Side-chain chemistry at a nanobody interface with methylated-DNA--protein-cysteine methyltransferase

A protein surface that mixes charged and nonpolar groups poses a problem of solvation: a binder must displace water from it and compensate for the interactions that are lost. The site considered here, on the DNA repair enzyme methylated-DNA--protein-cysteine methyltransferase from the Terrabacteria group, is such a surface, formed by an acidic loop and the helix that follows it.

The target sequence is: MNKQFEAVYALVRQIPAGKVATYGQIARWLGWDHGARTVGWALRSAPAGVPWHRVVNGRGAISLFDDGEQRLRLESEGICFNALGRIDLKVYGFDGFVKV

The starting nanobody (VHH), of 119 residues, is: QVQLQESGGGLVQAGGSLRLSCAASGYPFSDLVMAWYRQAPGKEREFVAAITRRDTELYADSVKGRFTISRDNAKNTVYLQMNSLKPEDTAVYYCAAARRGEYSSEEYWGQGTQVTVSS

Predicted starting complex, target first:
């Protein structure tokens, strides 16, 4: 069991449907210098029920698991992508993380 | 090259049902994520339903409980069963498919099928 990965999952579970957070935002909250890649790696291994699809890059783009499934999951939650395939983080960004 | 062909659209009275079909060819069907979108006159195209490669069903809130997406991998076909239809469901319905590309998903679209729900 990877304790770093479990910390990522605990935070990601807090993101509500229809909102997103960025890899860098999660890494910074955990106090990880340059940890966005580690967050991405953790989410590739996420157990069932972790809403990994709600994590996007700092530009509002879905670049790590781009096989169409992440976009469809986000659209089903009411998120709109613009013409460039990006999510407006001012509208859909989540900043309400709390200690678990 | 993925090719998509919709069928099953038509005119139906409110409260009625239709089943849309979309046949896919040109790529292994089980490797596609399949979706339905719709576009009403004067509005932007909107998400309706999708089915993932692992058969997870996704629905827009406006259609939950009334529409069901399914697929038949043996027939390379995705279906949209539309029940309890309302006039606001009137739109051109588009089948869409996505597959993994090198840097992003590749999206493919059918030509659309008209659904008209009269009051």

Residues are numbered sequentially along each chain, without an antibody numbering scheme. All structures and changes in binding described here are computed predictions, and none is a measurement. Each mutant is made from the best design so far and compared with it.

The first mutant carries L58→Y in CDR2. The starting design cannot be placed reliably on the target, so the partners of its residues, L58 included, are unknown. The mutant ranks lower. Its placement is also uncertain, and no contact explains the cost of the larger ring.

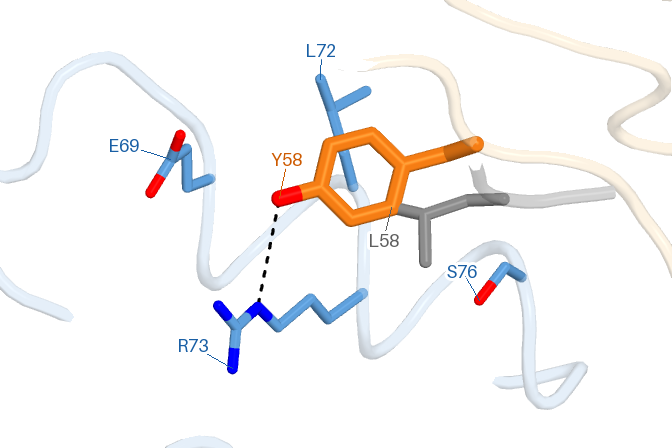
Close-up of L58→Y, with the old side chain in gray, the new one in orange and target residues E69, L72, R73 and S76 in blue. These views use one predicted model apiece and draw its polar contacts as dashes; the description keeps to bonds found in a majority of the models.

T56→W, also in CDR2, replaces a small polar side chain with a bulky indole. It is predicted to weaken binding, although the complex remains too poorly defined to show why.

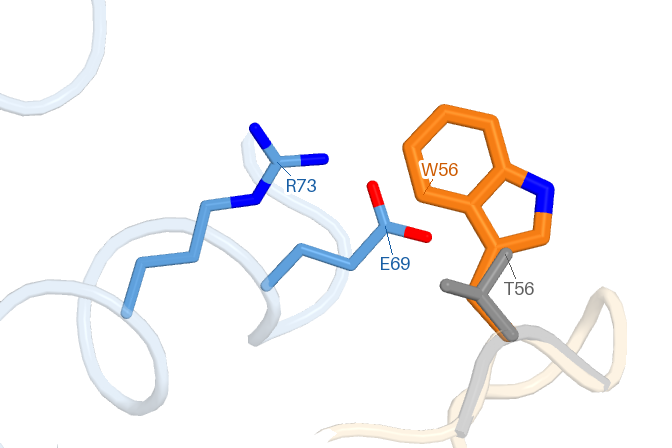
T56→W with target E69 and R73, the old binder superimposed on the new pose.

R53→Q removes a positive charge from CDR2 while keeping a polar group. This mutant ranks below the start and has no dependable binding geometry. Losing a cation may be unfavorable near an acidic site, but that is an inference from composition.

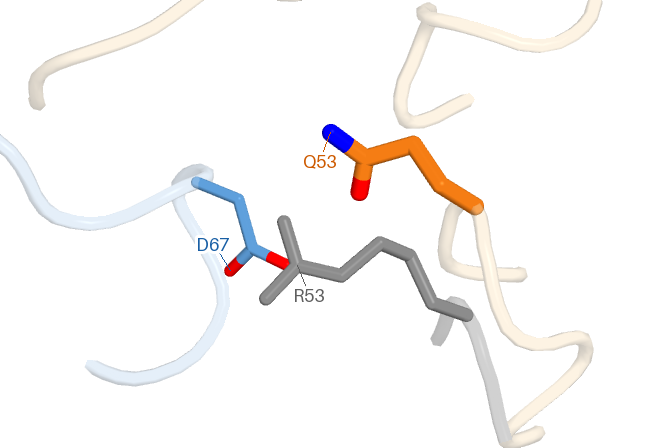
R53→Q with target D67.

In CDR3, Y103→L exchanges an aromatic side chain for an aliphatic one. Predicted binding weakens, and without a trustworthy pose the loss cannot be assigned to either the ring or its hydroxyl.

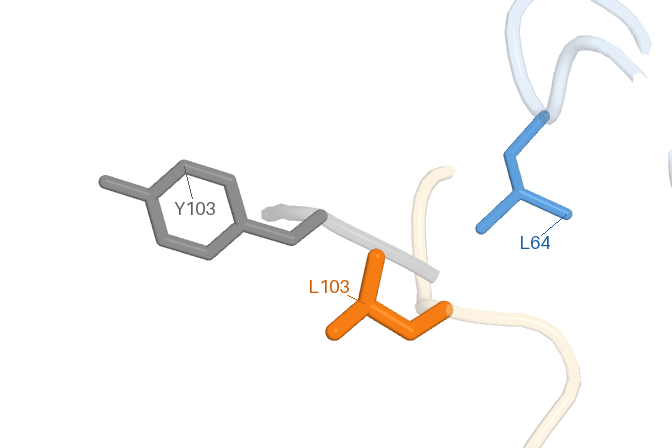
Y103→L with target L64, the old binder overlaid on the new pose.

R53→Y puts a neutral aromatic ring in place of the CDR2 arginine. It ranks lower, with its orientation on the target unresolved. Glutamine and tyrosine differ in shape but both lack the charge, which may be their shared disadvantage.

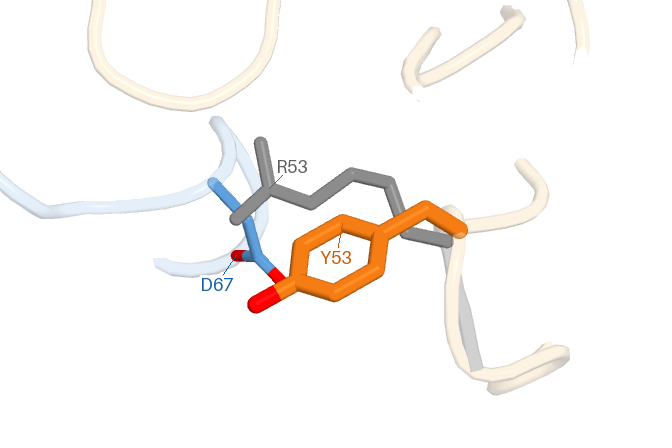
R53→Y with target D67, the old binder superimposed on the new pose.

S105→K introduces a long, positively charged side chain into CDR3. The mutation is predicted to weaken binding. No contacts can be assigned, but adding a cation is evidently not sufficient against this acidic surface.

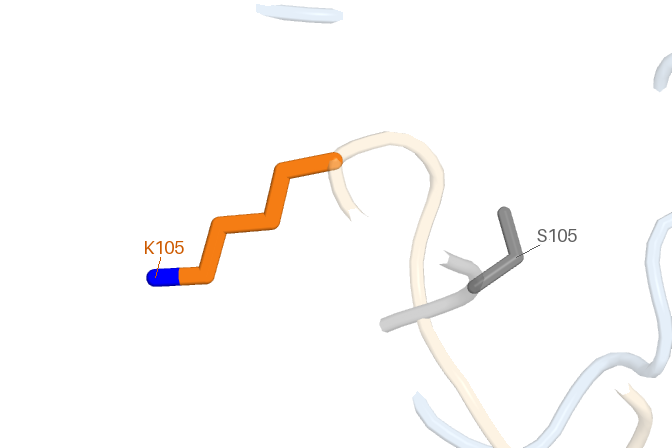
S105→K, the old binder overlaid on the new pose, with no target residue near enough to draw.

Next to it, S104→P restricts the CDR3 backbone and removes an amide hydrogen. The mutant ranks lower. Proline may disfavor a useful loop conformation, though the modelled complex is too uncertain to confirm this.

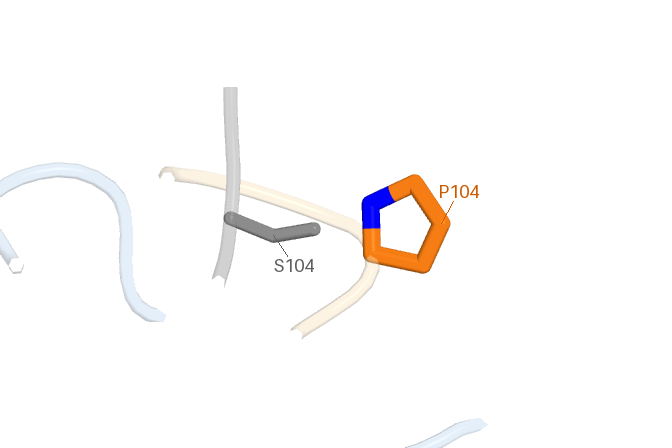
S104→P, the old binder superimposed on the new pose, with no target residue within drawing range.

S105→D replaces the serine hydroxyl with a carboxylate. Binding is expected to weaken, and the pose stays unreliable. Since both signs of charge fare worse than serine, the position may tolerate charge or added bulk poorly.

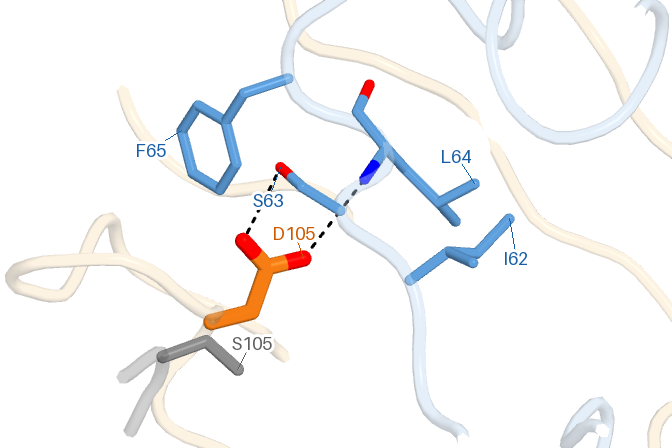
S105→D with target I62, S63, L64 and F65, the old binder overlaid on the new pose.

A98→Y places a large aromatic side chain near the base of CDR3, where the starting alanine has no assignable partners. The mutant ranks far higher and becomes the best design so far. The complex is now well defined, with Y98 lying against target G68 and L72. Glycine leaves its backbone accessible and leucine offers nonpolar surface, so the ring probably covers a patch that a methyl group cannot span.

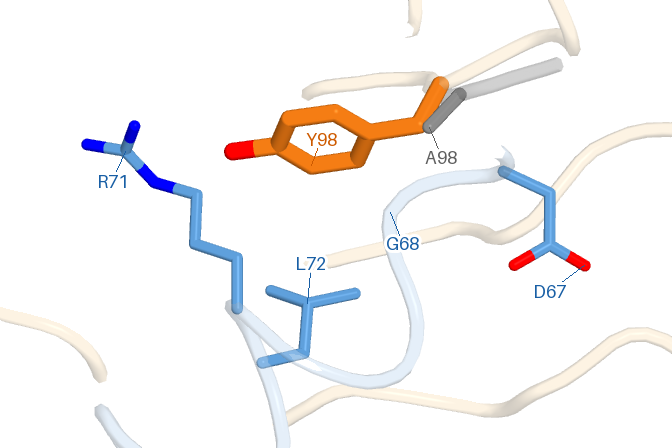
A98→Y with target D67, G68, R71 and L72.

With Y98 in place, S105→A removes the hydroxyl from a residue that rests against target D66 and D67 and hydrogen-bonds to D66 through its backbone. The mutation is predicted to strengthen binding and is carried forward. A105 keeps these contacts and adds a hydrogen bond between its own backbone and that of D66. A small, uncharged side chain may let the main chains align more closely, which would also fit the earlier results for lysine and aspartate.

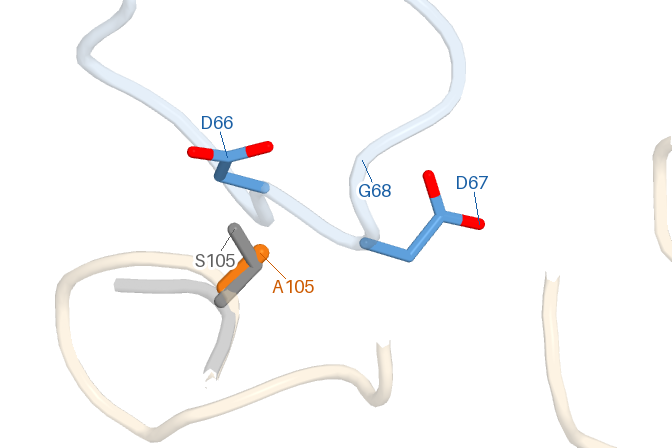
S105→A with target D66, D67 and G68.

In CDR1, V33→N substitutes an amide for a branched hydrocarbon that touches target L72. This mutant ranks higher, and N33 joins Y98 and A105 in the best design so far. The asparagine forms a hydrogen bond to the backbone of target D67, while position 33 and binder A35 both lose contact with L72. Satisfying a polar group on the target loop appears to be worth more here than the packing given up.

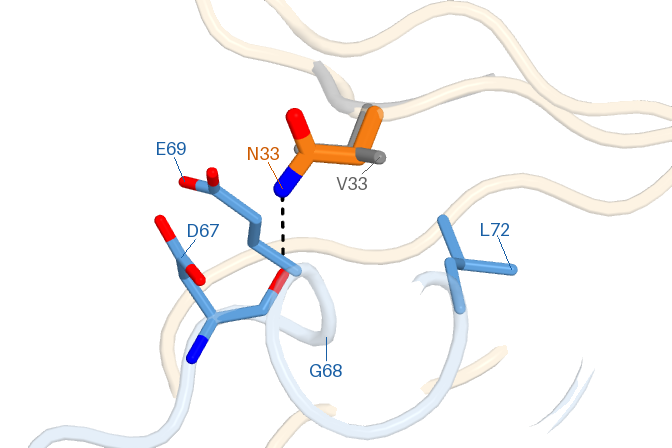
V33→N with target D67, G68, E69 and L72.

L58→A shortens a CDR2 leucine that, in the current complex, sits against target L72 and R73. Predicted binding weakens sharply. The alanine loses both partners and only grazes target S76, suggesting that the leucine supplies important nonpolar cover for the helix.

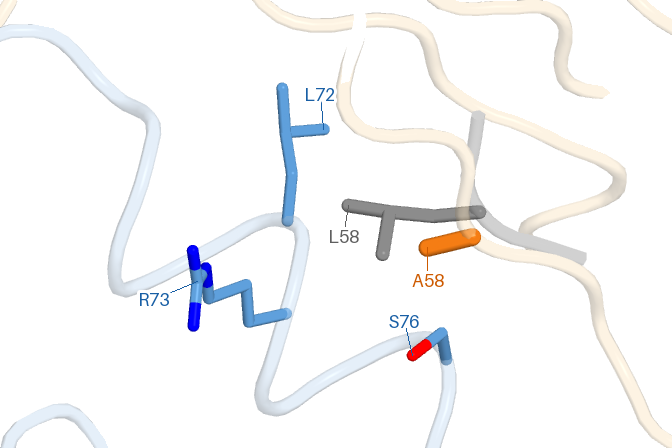
L58→A with target L72, R73 and S76.

L58→Q replaces the same leucine, with its contacts to target L72 and R73, by a polar residue of similar size. The mutant ranks far lower. Q58 hydrogen-bonds to target S76, but this apparently cannot repay the lost packing. An exchange of nonpolar contact for a hydrogen bond, favorable at binder position 33, is therefore no general rule, and L58 stays.

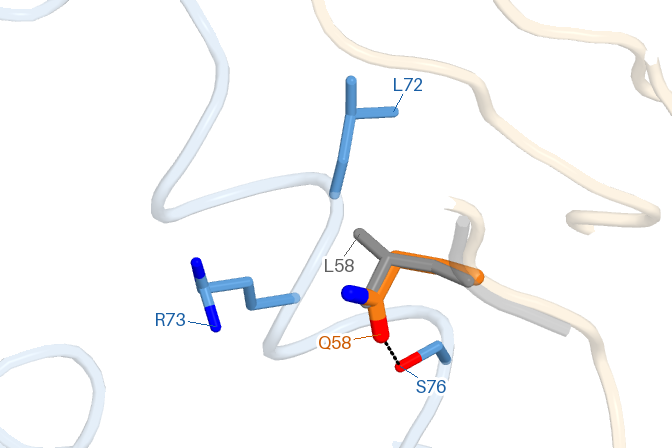
L58→Q with target L72, R73 and S76.

R100→L removes the charge from a CDR3 residue lying against target F65 and D67. The ranking is essentially unchanged, so arginine is retained. Leucine touches the same residues as well as target D66, which implies that this position contributes surface contact more than electrostatic attraction.

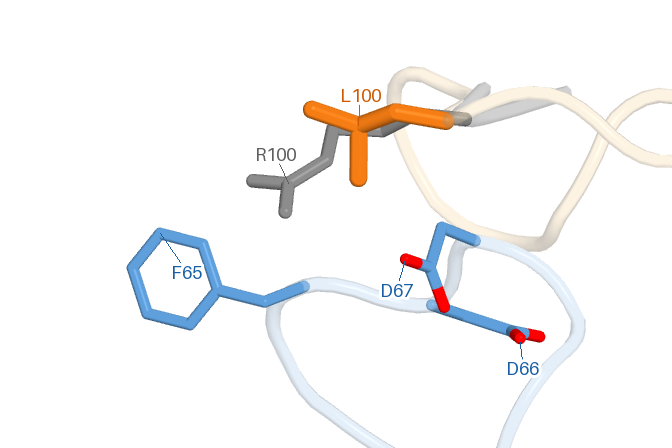
R100→L with target F65, D66 and D67.

R99→K exchanges one cation for another at a CDR3 position in marginal contact with target D66 and D67. Predicted binding stays about the same, and the mutation is not kept. Lysine only brushes D67, as would be expected of a conservative change at the edge of the interface.

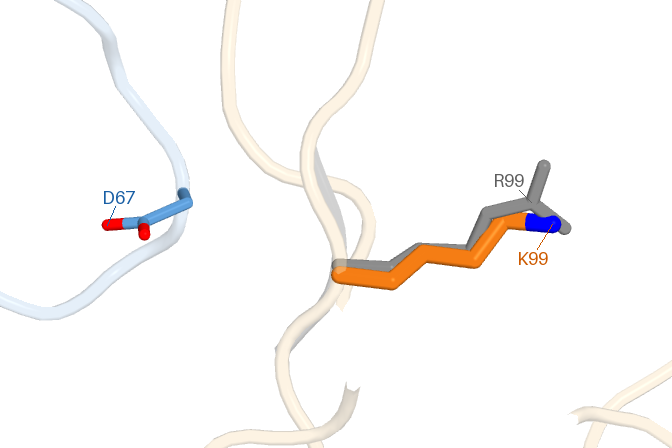
R99→K with target D67.

N33→I puts a branched hydrocarbon where asparagine hydrogen-bonds to the backbone of target D67. It ranks lower. Isoleucine contacts target D67, E69 and L72, but the hydrogen bond is gone and binder Y98 no longer reaches target R71. As with valine, a nonpolar side chain seems a poorer match for this polar stretch of the target.

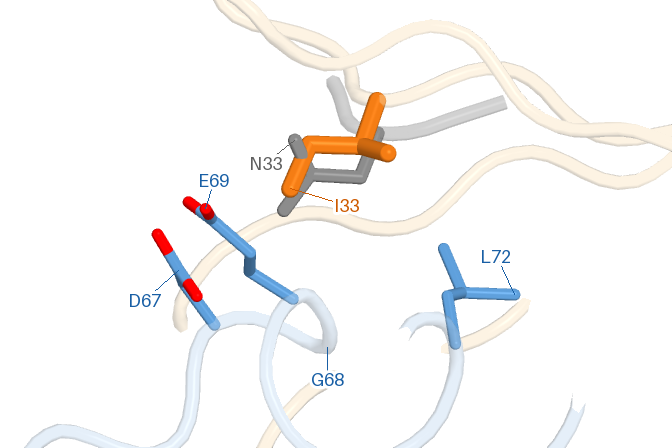
N33→I with target D67, G68, E69 and L72.

T56→I makes a CDR2 residue that skims target R73 more hydrophobic. The mutant ranks level with the best design so far, which keeps its threonine. I56 makes only glancing contact with target E69 and R73, probably too little to matter.

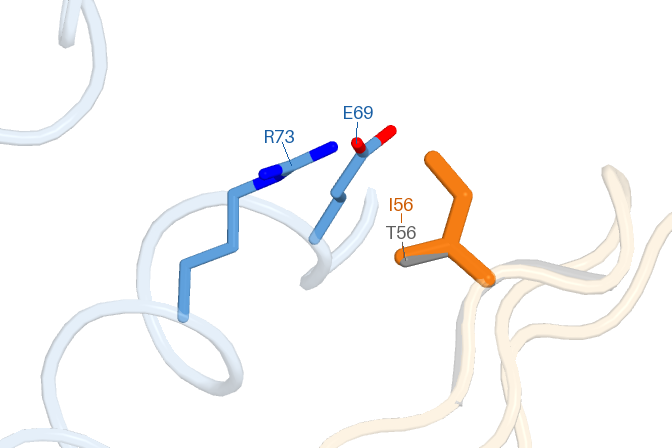
T56→I with target E69 and R73.

N33→K replaces the amide bonded to the backbone of target D67 with a flexible cation. There is no appreciable change in predicted binding, and N33 remains. Lysine forms a salt bridge with D67 and lies along target D67, G68 and E69. In addition, binder T52 and the backbone of binder R53 gain hydrogen bonds to E69, and T52 meets target L72. These gains may be offset by the lost asparagine bond and the cost of desolvating a charge, so a richer set of contacts need not rank higher.

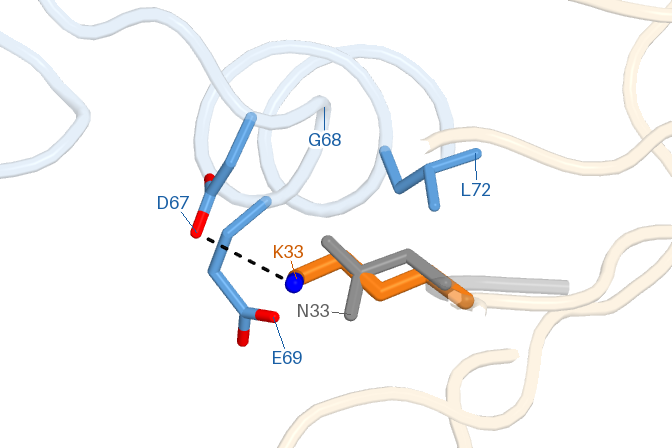
N33→K with target D67, G68, E69 and L72.

G101→T adds a branched side chain to a CDR3 glycine that lightly touches target D66. The mutation is predicted to weaken binding and is set aside. Threonine makes the same faint contact, so the interface offers no explanation; the loop may need the conformational freedom of glycine.

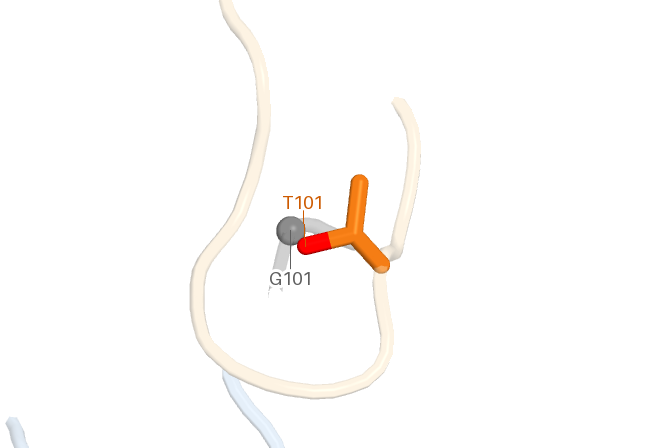
G101→T, with no target residue close enough to be shown.

The best design overall combines V33→N, A98→Y and S105→A. It ranks far above the start, and its interface is predicted with confidence.

Its sequence is: QVQLQESGGGLVQAGGSLRLSCAASGYPFSDLNMAWYRQAPGKEREFVAAITRRDTELYADSVKGRFTISRDNAKNTVYLQMNSLKPEDTAVYYCAAYRRGEYSAEEYWGQGTQVTVSS

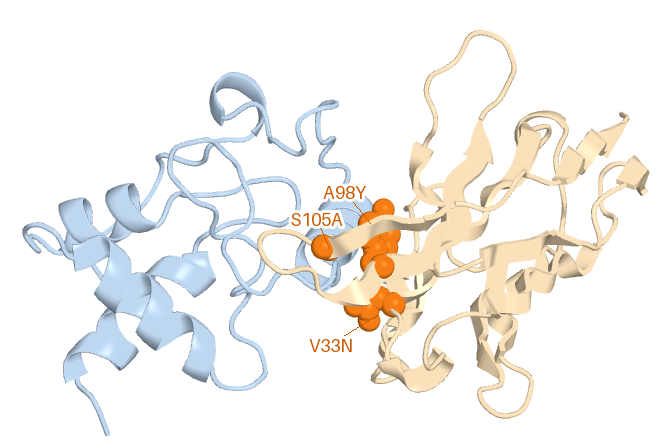
The whole final complex, with the target in pale blue, the binder in pale orange and side chains that differ from the start as orange spheres.

The predictions favor a binder that covers the target helix around L72 with nonpolar side chains. Tyrosine at binder position 98, lying across target G68, R71 and L72, gives the one large gain, and leucine at 58, against L72 and R73, ranks above every replacement tried. Binder F47 and A50 also contact L72, while Y37 hydrogen-bonds to target E75 and T52 touches target E69, although no mutant tests these residues.

At the acidic target loop, the predictions favor polar interactions. Binder position 33 does best with a side chain that can engage target D67, asparagine and lysine ranking about equally. Position 105 suits a small, neutral alanine whose backbone pairs with target D66. Arginine at 53 forms a salt bridge with D67 in the final model and outranks both neutral replacements in the starting design. Binder positions 99 and 100 tolerate the substitutions tried, as does 56 for isoleucine.

The changes to avoid, on these predictions, are a short or polar residue at binder position 58, a branched hydrocarbon at 33 and threonine in place of G101. Charge at 105, tryptophan at 56, leucine at 103 and proline at 104 are also disfavored, though that evidence comes only from complexes of uncertain geometry.